Designing a minibinder against SsgA

SsgA is a sporulation and cell division protein from actinomycetes. The site considered here spans a largely hydrophobic helical stretch near its C-terminus, a beta strand, and neighbouring segments that mix nonpolar and acidic residues.

Target sequence: MDVFIKGNDRTRQAGATDGRERAVDNNAVHQNQFVYLSGCETPVLSRLTYAPSAPFTVALAFRVEPGEWVEWEFSRDLLITGLHAPAGIGDVRIRPDLSPSDDDVLVIELESPDGYAAVEINKGDVKAFVDATLTRVPLGYESDRLDIDAVITNLTTARP

Starting 65-residue binder: DILEYIKEKLSKPKNPEELKKALKEVKKYAKKEYGDKYKMLIPIIFYLVHEYHGGKYPEVFIFIN

Predicted complex (target, then binder):
Amino acid sequence: MDVFIKGNDRTRQAGATDGRERAVDNNAVHQNQFVYLSGCETPVLSRLTYAPSAPFTVALAFRVEPGEWVEWEFSRDLLITGLHAPAGIGDVRIRPDLSPSDDDVLVIELESPDGYAAVEINKGDVKAFVDATLTRVPLGYESDRLDIDAVITNLTTARP
Amino acid sequence: DILEYIKEKLSKPKNPEELKKALKEVKKYAKKEYGDKYKMLIPIIFYLVHEYHGGKYPEVFIFIN
Repeated sequence: MDVFIKGNDRTRQAGATDGRERAVDNNAVHQNQFVYLSGCETPVLSRLTYAPSAPFTVALAFRVEPGEWVEWEFSRDLLITGLHAPAGIGDVRIRPDLSPSDDDVLVIELESPDGYAAVEINKGDVKAFVDATLTRVPLGYESDRLDIDAVITNLTTARP
Repeated sequence: DILEYIKEKLSKPKNPEELKKALKEVKKYAKKEYGDKYKMLIPIIFYLVHEYHGGKYPEVFIFIN
């Protein structure tokens, strides 16, 4: 089953300049946990990441095979809503598992042209992560962390 | 300019399906113009979606990768 997880969207794309040129965000949230992928009987190591410098998004990375990591970035609001109700209609869909025997589980479906994954993750782990991100950047204060003019200037001035 | 293009595309959708389409168009345009540097725009794109739609359509905050 499985194996739509061979997406080309690996962690290395998160930084062509790799952590050294990305500012170290002392308020970043990193959380490791094991998850289950659809069709796999053994847990997979995963990592949730939130950086206040990208205040509207979270990243979920997981190791699908030895030496192979994939990473997905999606809306923090989608994760927050998905804790309590189905959220998302596109490439990221999140919902509580309402099965009587698995009500501690959140299902995250990830889809791209290069792959598909269905992830079962402990709801308490996601809630703890979300709460930590909201402590760093409360809802409604996300834009205070962005300098849009600086980003546009940096992007467009490489060739005067 | 890129900021004005993004603002125009993201301010017009009136439902989740139109917004999803607009996000894909913005990604395609930005990636064509700036290559992998377009990812610097991702926080701005999500900010503008939030600004113009107020979190009204959280289900369309899809990753742009």

All structures and outcomes were computed, so each verdict describes the quality of a predicted interface and none was tested by experiment.

In the starting model, the binder's third helix lay across target A54, F56 and the stretch from I148 to L155, while its C-terminal end reached target W72 to D77 and the loop around I89. Each step mutated the parent sequence, meaning the best binder so far, and mutations were carried forward only when the step was predicted to be beneficial.

Step 1, L41W+N65R, was predicted to be deleterious. Binder L41 had rested against target L155, and binder N65 had grazed target E71. The variant could not be placed reliably, so crowding by tryptophan is only a guess at the cause.

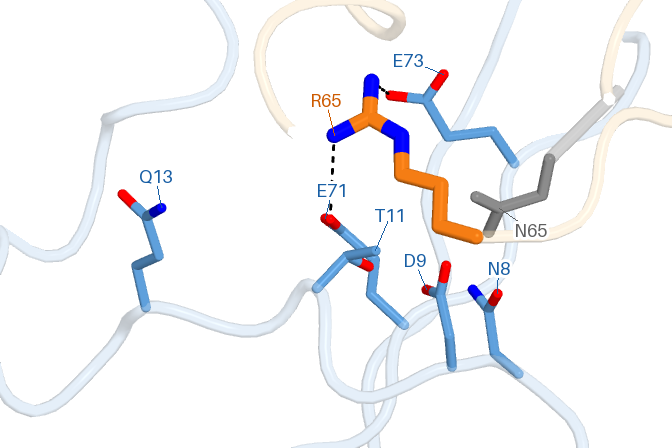
N65R near target E71 and E73, with the old side chain in gray, the new one in orange and target residues in blue. Dashes in these pictures mark polar contacts in a single prediction; the discussion ignores those that don't recur across predictions.

Step 2, E17K+E59Q, was predicted to be neutral, and the parent sequence stayed. Binder position 17 made no lasting contact with either charge. Glutamine at 59 traded target G88 and I89 for L78, while binder P16 picked up target I89, apparently an even exchange.

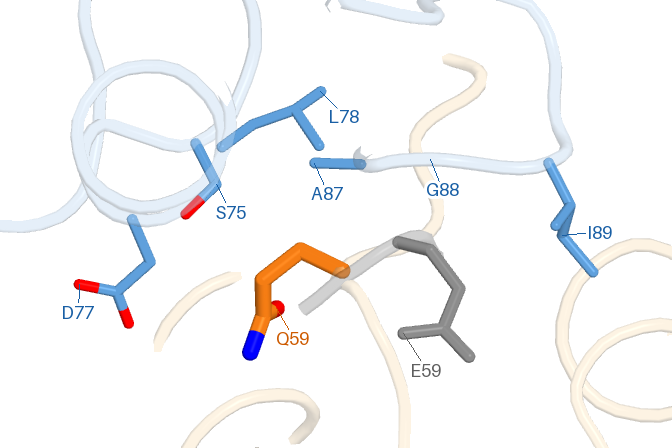
E59Q with target L78, G88 and I89.

In step 3, K24E+D36E+E59H+I64K was predicted to be beneficial and became the parent sequence. In the binder's strand, position 64 went from brushing target E73 to lying against target W72, which binder F63 released. Binder I62 also gained target D91 and V92. These gains may have outweighed the light contacts of binder H59 and the approach of binder E24 to the like charge of target D91. Binder position 36 stayed off the interface, and no single mutation can be credited.

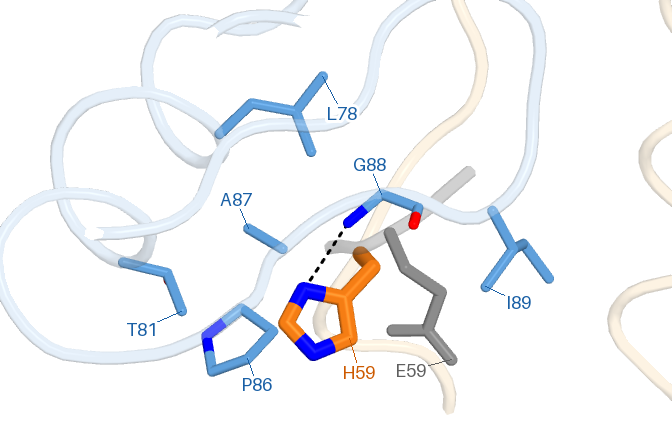
E59H with target L78, G88 and I89.

Step 4, I42N+P43W, was predicted to be strongly deleterious. In the third helix, binder P43 had sat against target A54, with binder I42 skimming target T57 and E73. No dependable binding mode emerged, perhaps because tryptophan could not fit where the compact proline had.

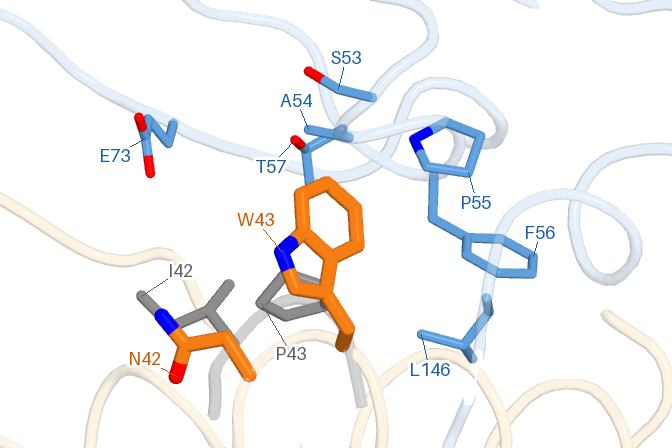
I42N+P43W near target A54, T57 and E73.

For step 5, K37R+F61V was predicted to be beneficial, and both mutations were kept. Lysine at binder 37 had only grazed target L155 and A158, whereas arginine lay against L155 and hydrogen-bonded to the backbone of target N154 and L155. Its guanidinium group suits the free carbonyls at a helix end, a plausible source of the gain. Binder V61 may also have helped, lightly touching target E73 to S75 and V92 where phenylalanine had by then had no stable contact.

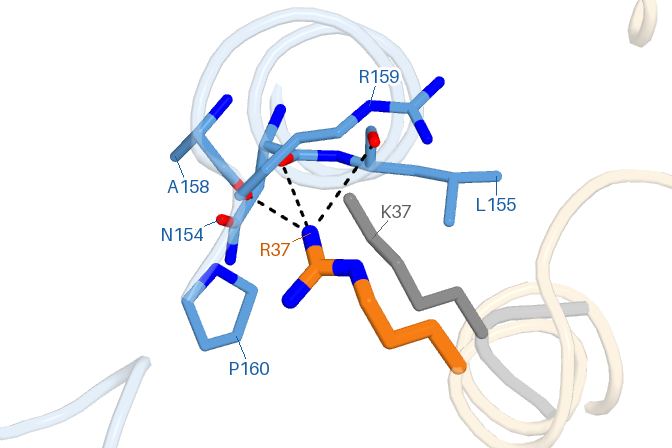
K37R beside target N154, L155 and A158.

Step 6, K20V+H50F, was predicted to be strongly deleterious. Binder K20 had formed a salt bridge with target D91, which valine replaced with a nonpolar contact to target I89. Both rings at binder 50 met target F56. The lost charge pair is the more visible explanation, though the phenylalanine may have contributed.

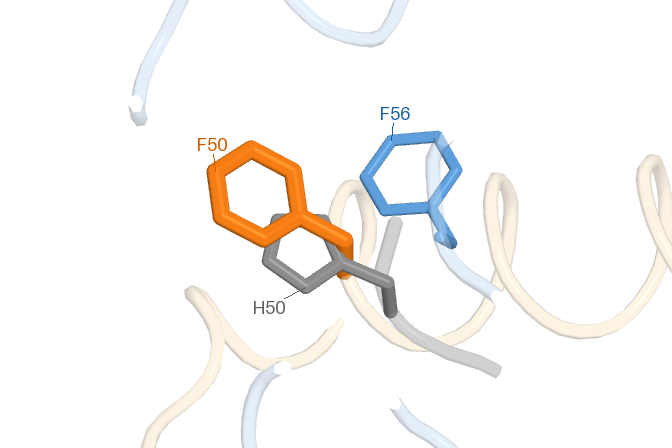
H50F beside target F56.

Step 7 combined L3Y+I44Y+F46Q+K64F and was predicted to be strongly deleterious. Binder L3 and I44 had shared target I148 and I152, binder F46 had covered target T57, F74 and S75, and binder K64 had lain by target W72 and D114. The variant found no reliable placement, possibly because so much packing was disturbed at once.

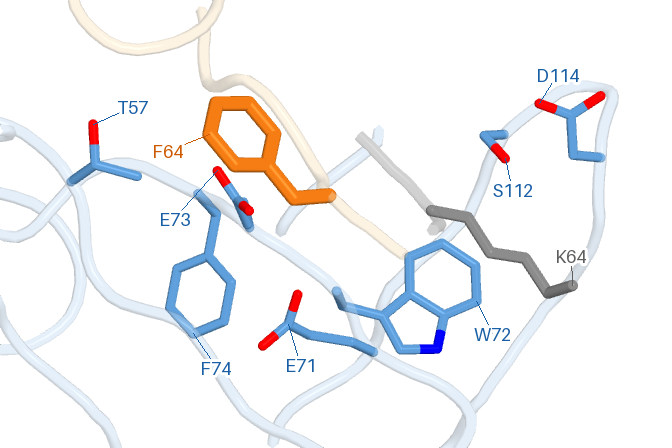
K64F, with the variant laid onto the parent's pose, near target W72, S112 and D114.

The pair in step 8, I2M+I42V, was predicted to be deleterious. Methionine at binder 2 kept a faint contact with target T156 but lost one with target I152. Valine at 42 only brushed target E73, which isoleucine had pressed against, so slightly thinner packing may account for the result.

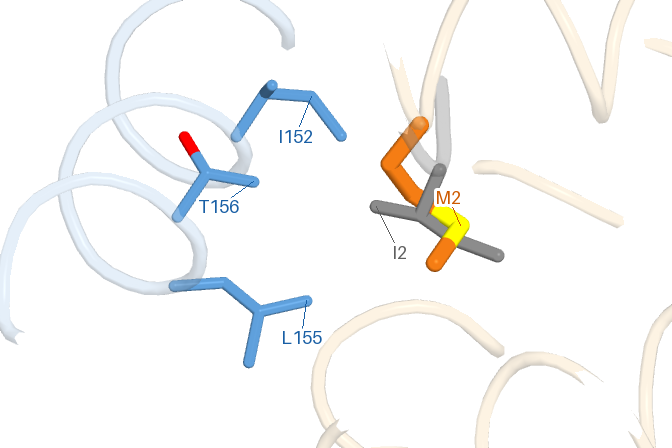
I2M near target I152, L155 and T156.

Step 9, K27L+P43T+V61R+N65L, was predicted to be strongly deleterious. Binder N65 had paired with the backbone of target E71 and made further hydrogen bonds to target E71 and E73, a polar setting ill suited to leucine. The proline against target A54 and the small valine near target F74 were also replaced, while binder K27 had had no regular partner. Without a trustworthy model of the complex, the cause stayed unresolved.

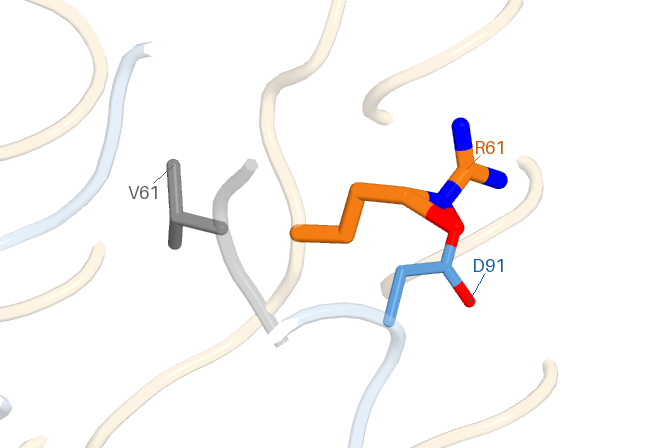
V61R with target D91.

In step 10, H50Y+H59Q was predicted to be deleterious. Binder 50 still met target F56, and binder 59 still met target L78 and G88. Binder P58 lost target L78, but otherwise the contacts explained little.

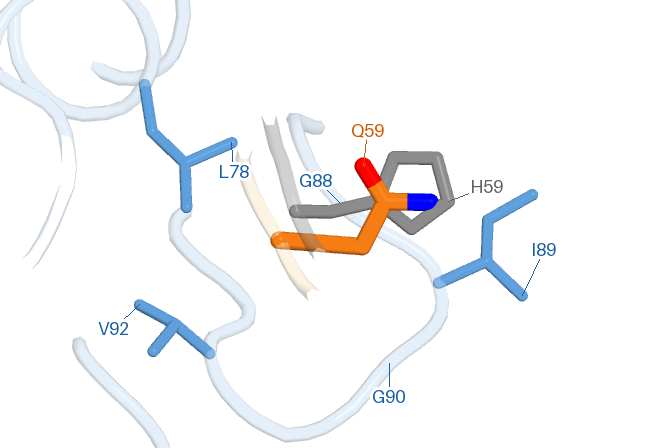
H59Q with target L78, G88 and I89.

Step 11, R37V+M40W+H50W+H59S, was predicted to be strongly deleterious, and the binder's placement became uncertain. Valine could not reproduce the hydrogen bonds from binder R37 to the target backbone. The tryptophans added bulk at positions that had faced target N154, L155 and F56, and serine offered less surface to target L78. Any of these could have mattered.

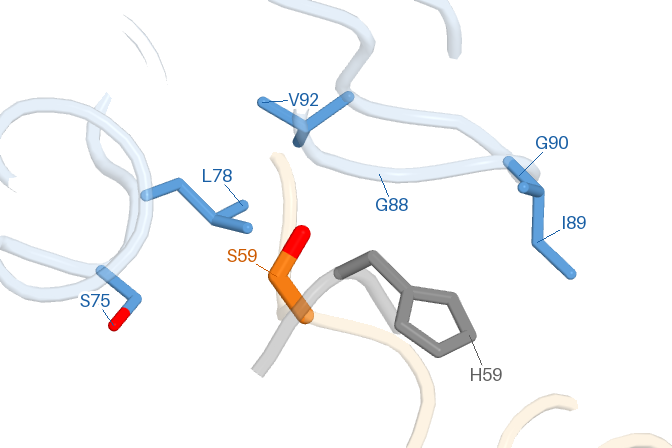
H59S, with the variant laid onto the parent's pose, near target L78 and G88.

Step 12, H50Y+P58L, was predicted to be beneficial and gave the next parent sequence. Binder Y50 stayed on target F56, while position 58 moved from target L78 to S75. Around them, binder H59 gained a hydrogen bond to target D77, binder F46 reached target F56, and binder P16 reached target I89. Since H50Y also appeared in step 10, the difference probably lay in keeping H59 and replacing the proline, which may have let the fourth helix settle differently.

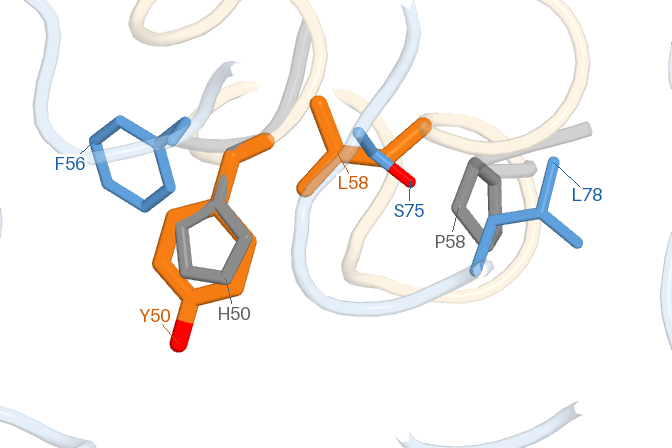
H50Y+P58L with target F56, S75 and L78.

In step 13, R37L+H59I was predicted to be strongly deleterious. Leucine at binder 37 met target A158 but gave up the bonds to the backbone of target N154 and L155. Isoleucine at 59 touched target L78, G88 and I89 but lost the bond to D77, and binder I62 came away from target W72, D91 and V92. New contacts with target R159 apparently did not make up for these losses.

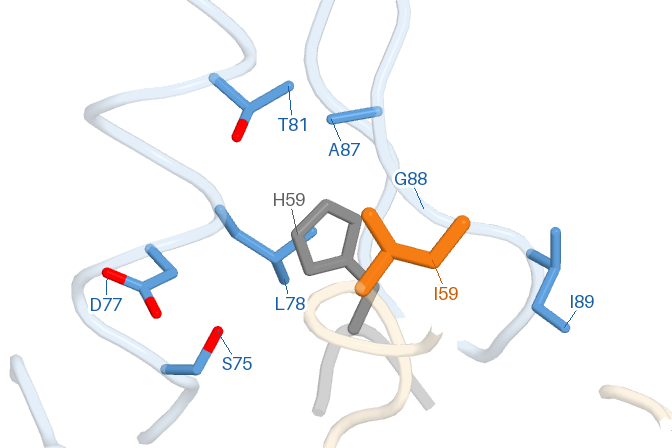
H59I among target D77, L78, G88 and I89.

Step 14, Y50F+G55L, was predicted to be deleterious. Binder 50 remained against target F56 without its hydroxyl, and leucine at 55 pressed on target D77, which glycine had scarcely reached. Covering a carboxylate with a nonpolar group may have been costly, though the two mutations were not separated.

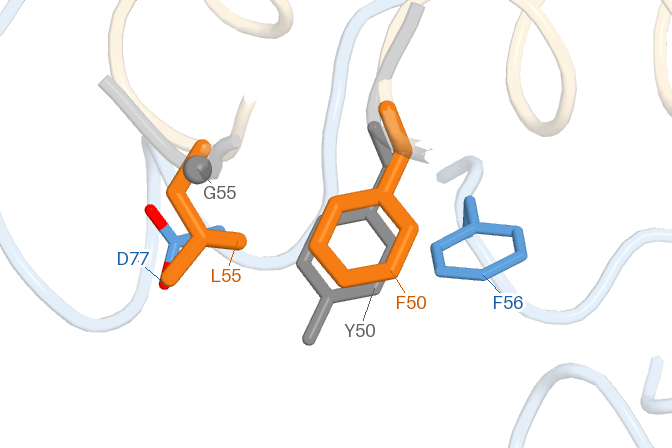
Y50F+G55L with target F56 and D77.

At step 15, I42H+L58Y was predicted to be deleterious. Histidine at binder 42 turned a faint contact with target E73 into a hydrogen bond. Tyrosine at 58, however, spread from target S75 onto D77, while binder H59 lost its bond to that aspartate and binder F46 traded target F56 for E73. The larger ring may have displaced H59.

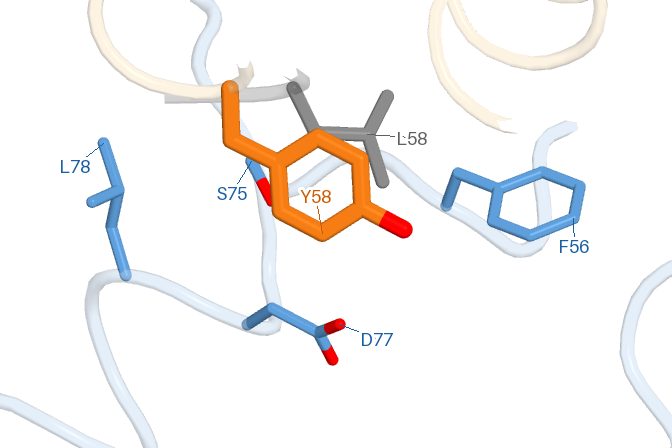
L58Y near target S75, D77 and L78.

Step 16, I2V+M40K+I42R+K64A, was predicted to be deleterious. Binder R42 gained a salt bridge with target E73, but lysine at 40 exchanged methionine's packing against target N154 and L155 for a hydrogen bond to N154. Alanine at 64 still met target W72, and position 2 remained marginal. Losing the methionine's nonpolar cover, or the long charged chain at 64, may have outweighed the new bridge.

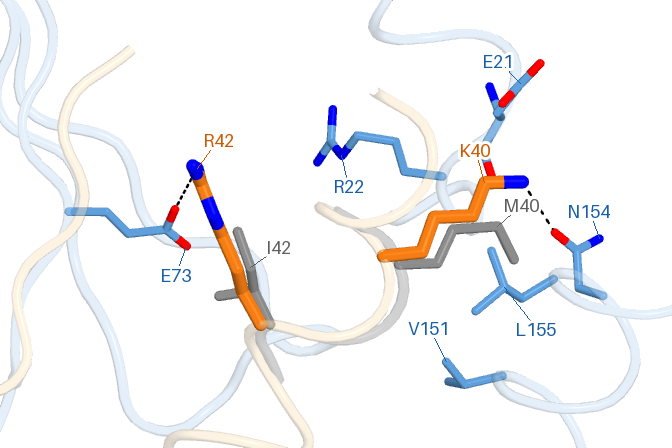
M40K+I42R with target E73, N154 and L155.

The set in step 17, L41S+I44Y+H59G+N65R, was predicted to be strongly deleterious, and the binder shifted on the target. Serine at 41 hardly reached target L155, tyrosine at 44 kept target I148 but lost V151 and I152, and binder L3 left target I148. Binder G59 bonded to the backbone of target D91 and V92 in place of D77, and binder R65 added a salt bridge to target E73. These polar gains seemingly could not replace the hydrophobic cluster.

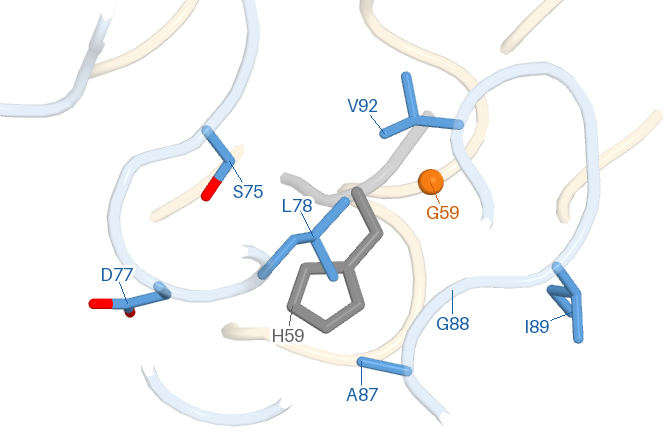
H59G near target D77, L78 and V92.

Step 18, I42R+I62A, was predicted to be beneficial and was carried forward. Arginine at binder 42 again turned a glancing contact with target E73 into a salt bridge, this time with binder I2, M40 and K64 intact. Alanine at 62 kept target W72 while releasing D91 and V92, and binder H59 settled against target D77 and T81. The charge pair is an attractive explanation, but the smaller residue at 62 may have shared in the gain.

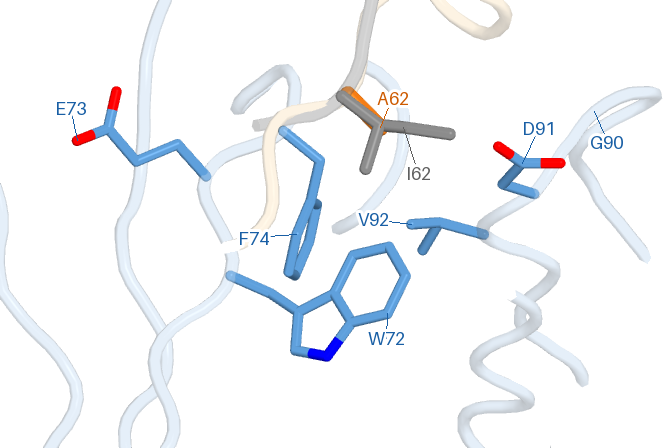
I62A with target W72, D91 and V92.

Step 19, R37L+F46N+V61Y+F63Y, was predicted to be strongly deleterious. As in step 13, leucine at binder 37 lost the backbone bonds and met target A158. Asparagine at 46 kept only target T57, leaving F74 and S75, and binder H59 lost its bond to target D77 and its contact with T81. The tyrosines offered little in return: binder Y61 only grazed target E73, and binder Y63 added packing there to an existing backbone bond.

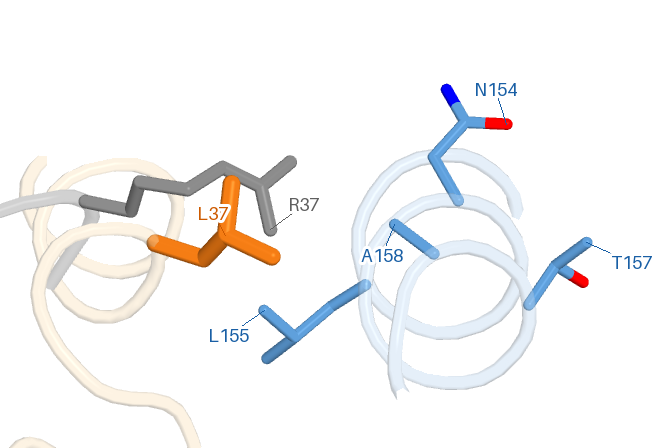
R37L beside target N154, L155 and A158.

The best design was the one from step 18, carrying K24E+D36E+K37R+I42R+H50Y+P58L+E59H+F61V+I62A+I64K. Its interface was modelled with confidence and was predicted to be far better than the starting one.

Final sequence: DILEYIKEKLSKPKNPEELKKALEEVKKYAKKEYGERYKMLRPIIFYLVYEYHGGKYLHVVAFKN

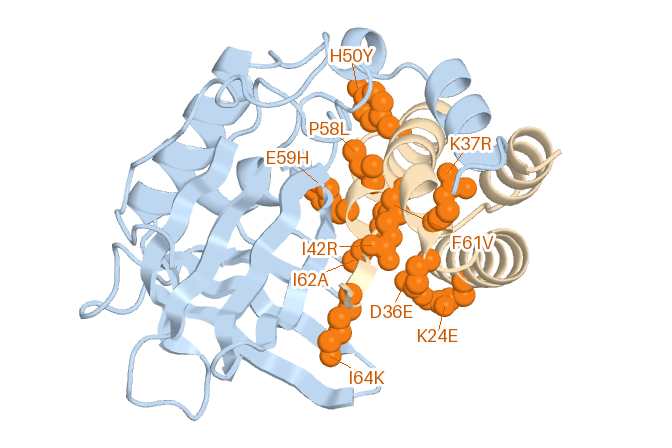
The final complex, with the target in pale blue, the binder in pale orange and side chains that differ from the start as orange spheres.

Taken together, the predictions favor aliphatic side chains at binder L3, M40, L41 and I44 against target I148, V151, I152 and L155. Beside these they favor a compact binder P43 on target A54 and aromatic rings at binder 46, 47 and 50 over target F56, T57 and F74. Specific polar partners surround that core: binder R37 for the backbone of target N154 and L155, binder K20 for target D91, binder R42 for target E73, and binder H59, next to L58, for target D77. Binder F63 and N65 pair with the target strand at E73 and E71, while binder K64 lies on target W72 and reaches S112 and D114.

Because mutations always came in groups, these preferences are inferences. With that caution, the predictions argue against putting bulky aromatics at the aliphatic or compact positions, making binder 40, 41 or 46 polar, and replacing the polar partners at binder 20, 37 or 59 with nonpolar residues. New hydrogen bonds and salt bridges were favored only in designs that also kept the hydrophobic core.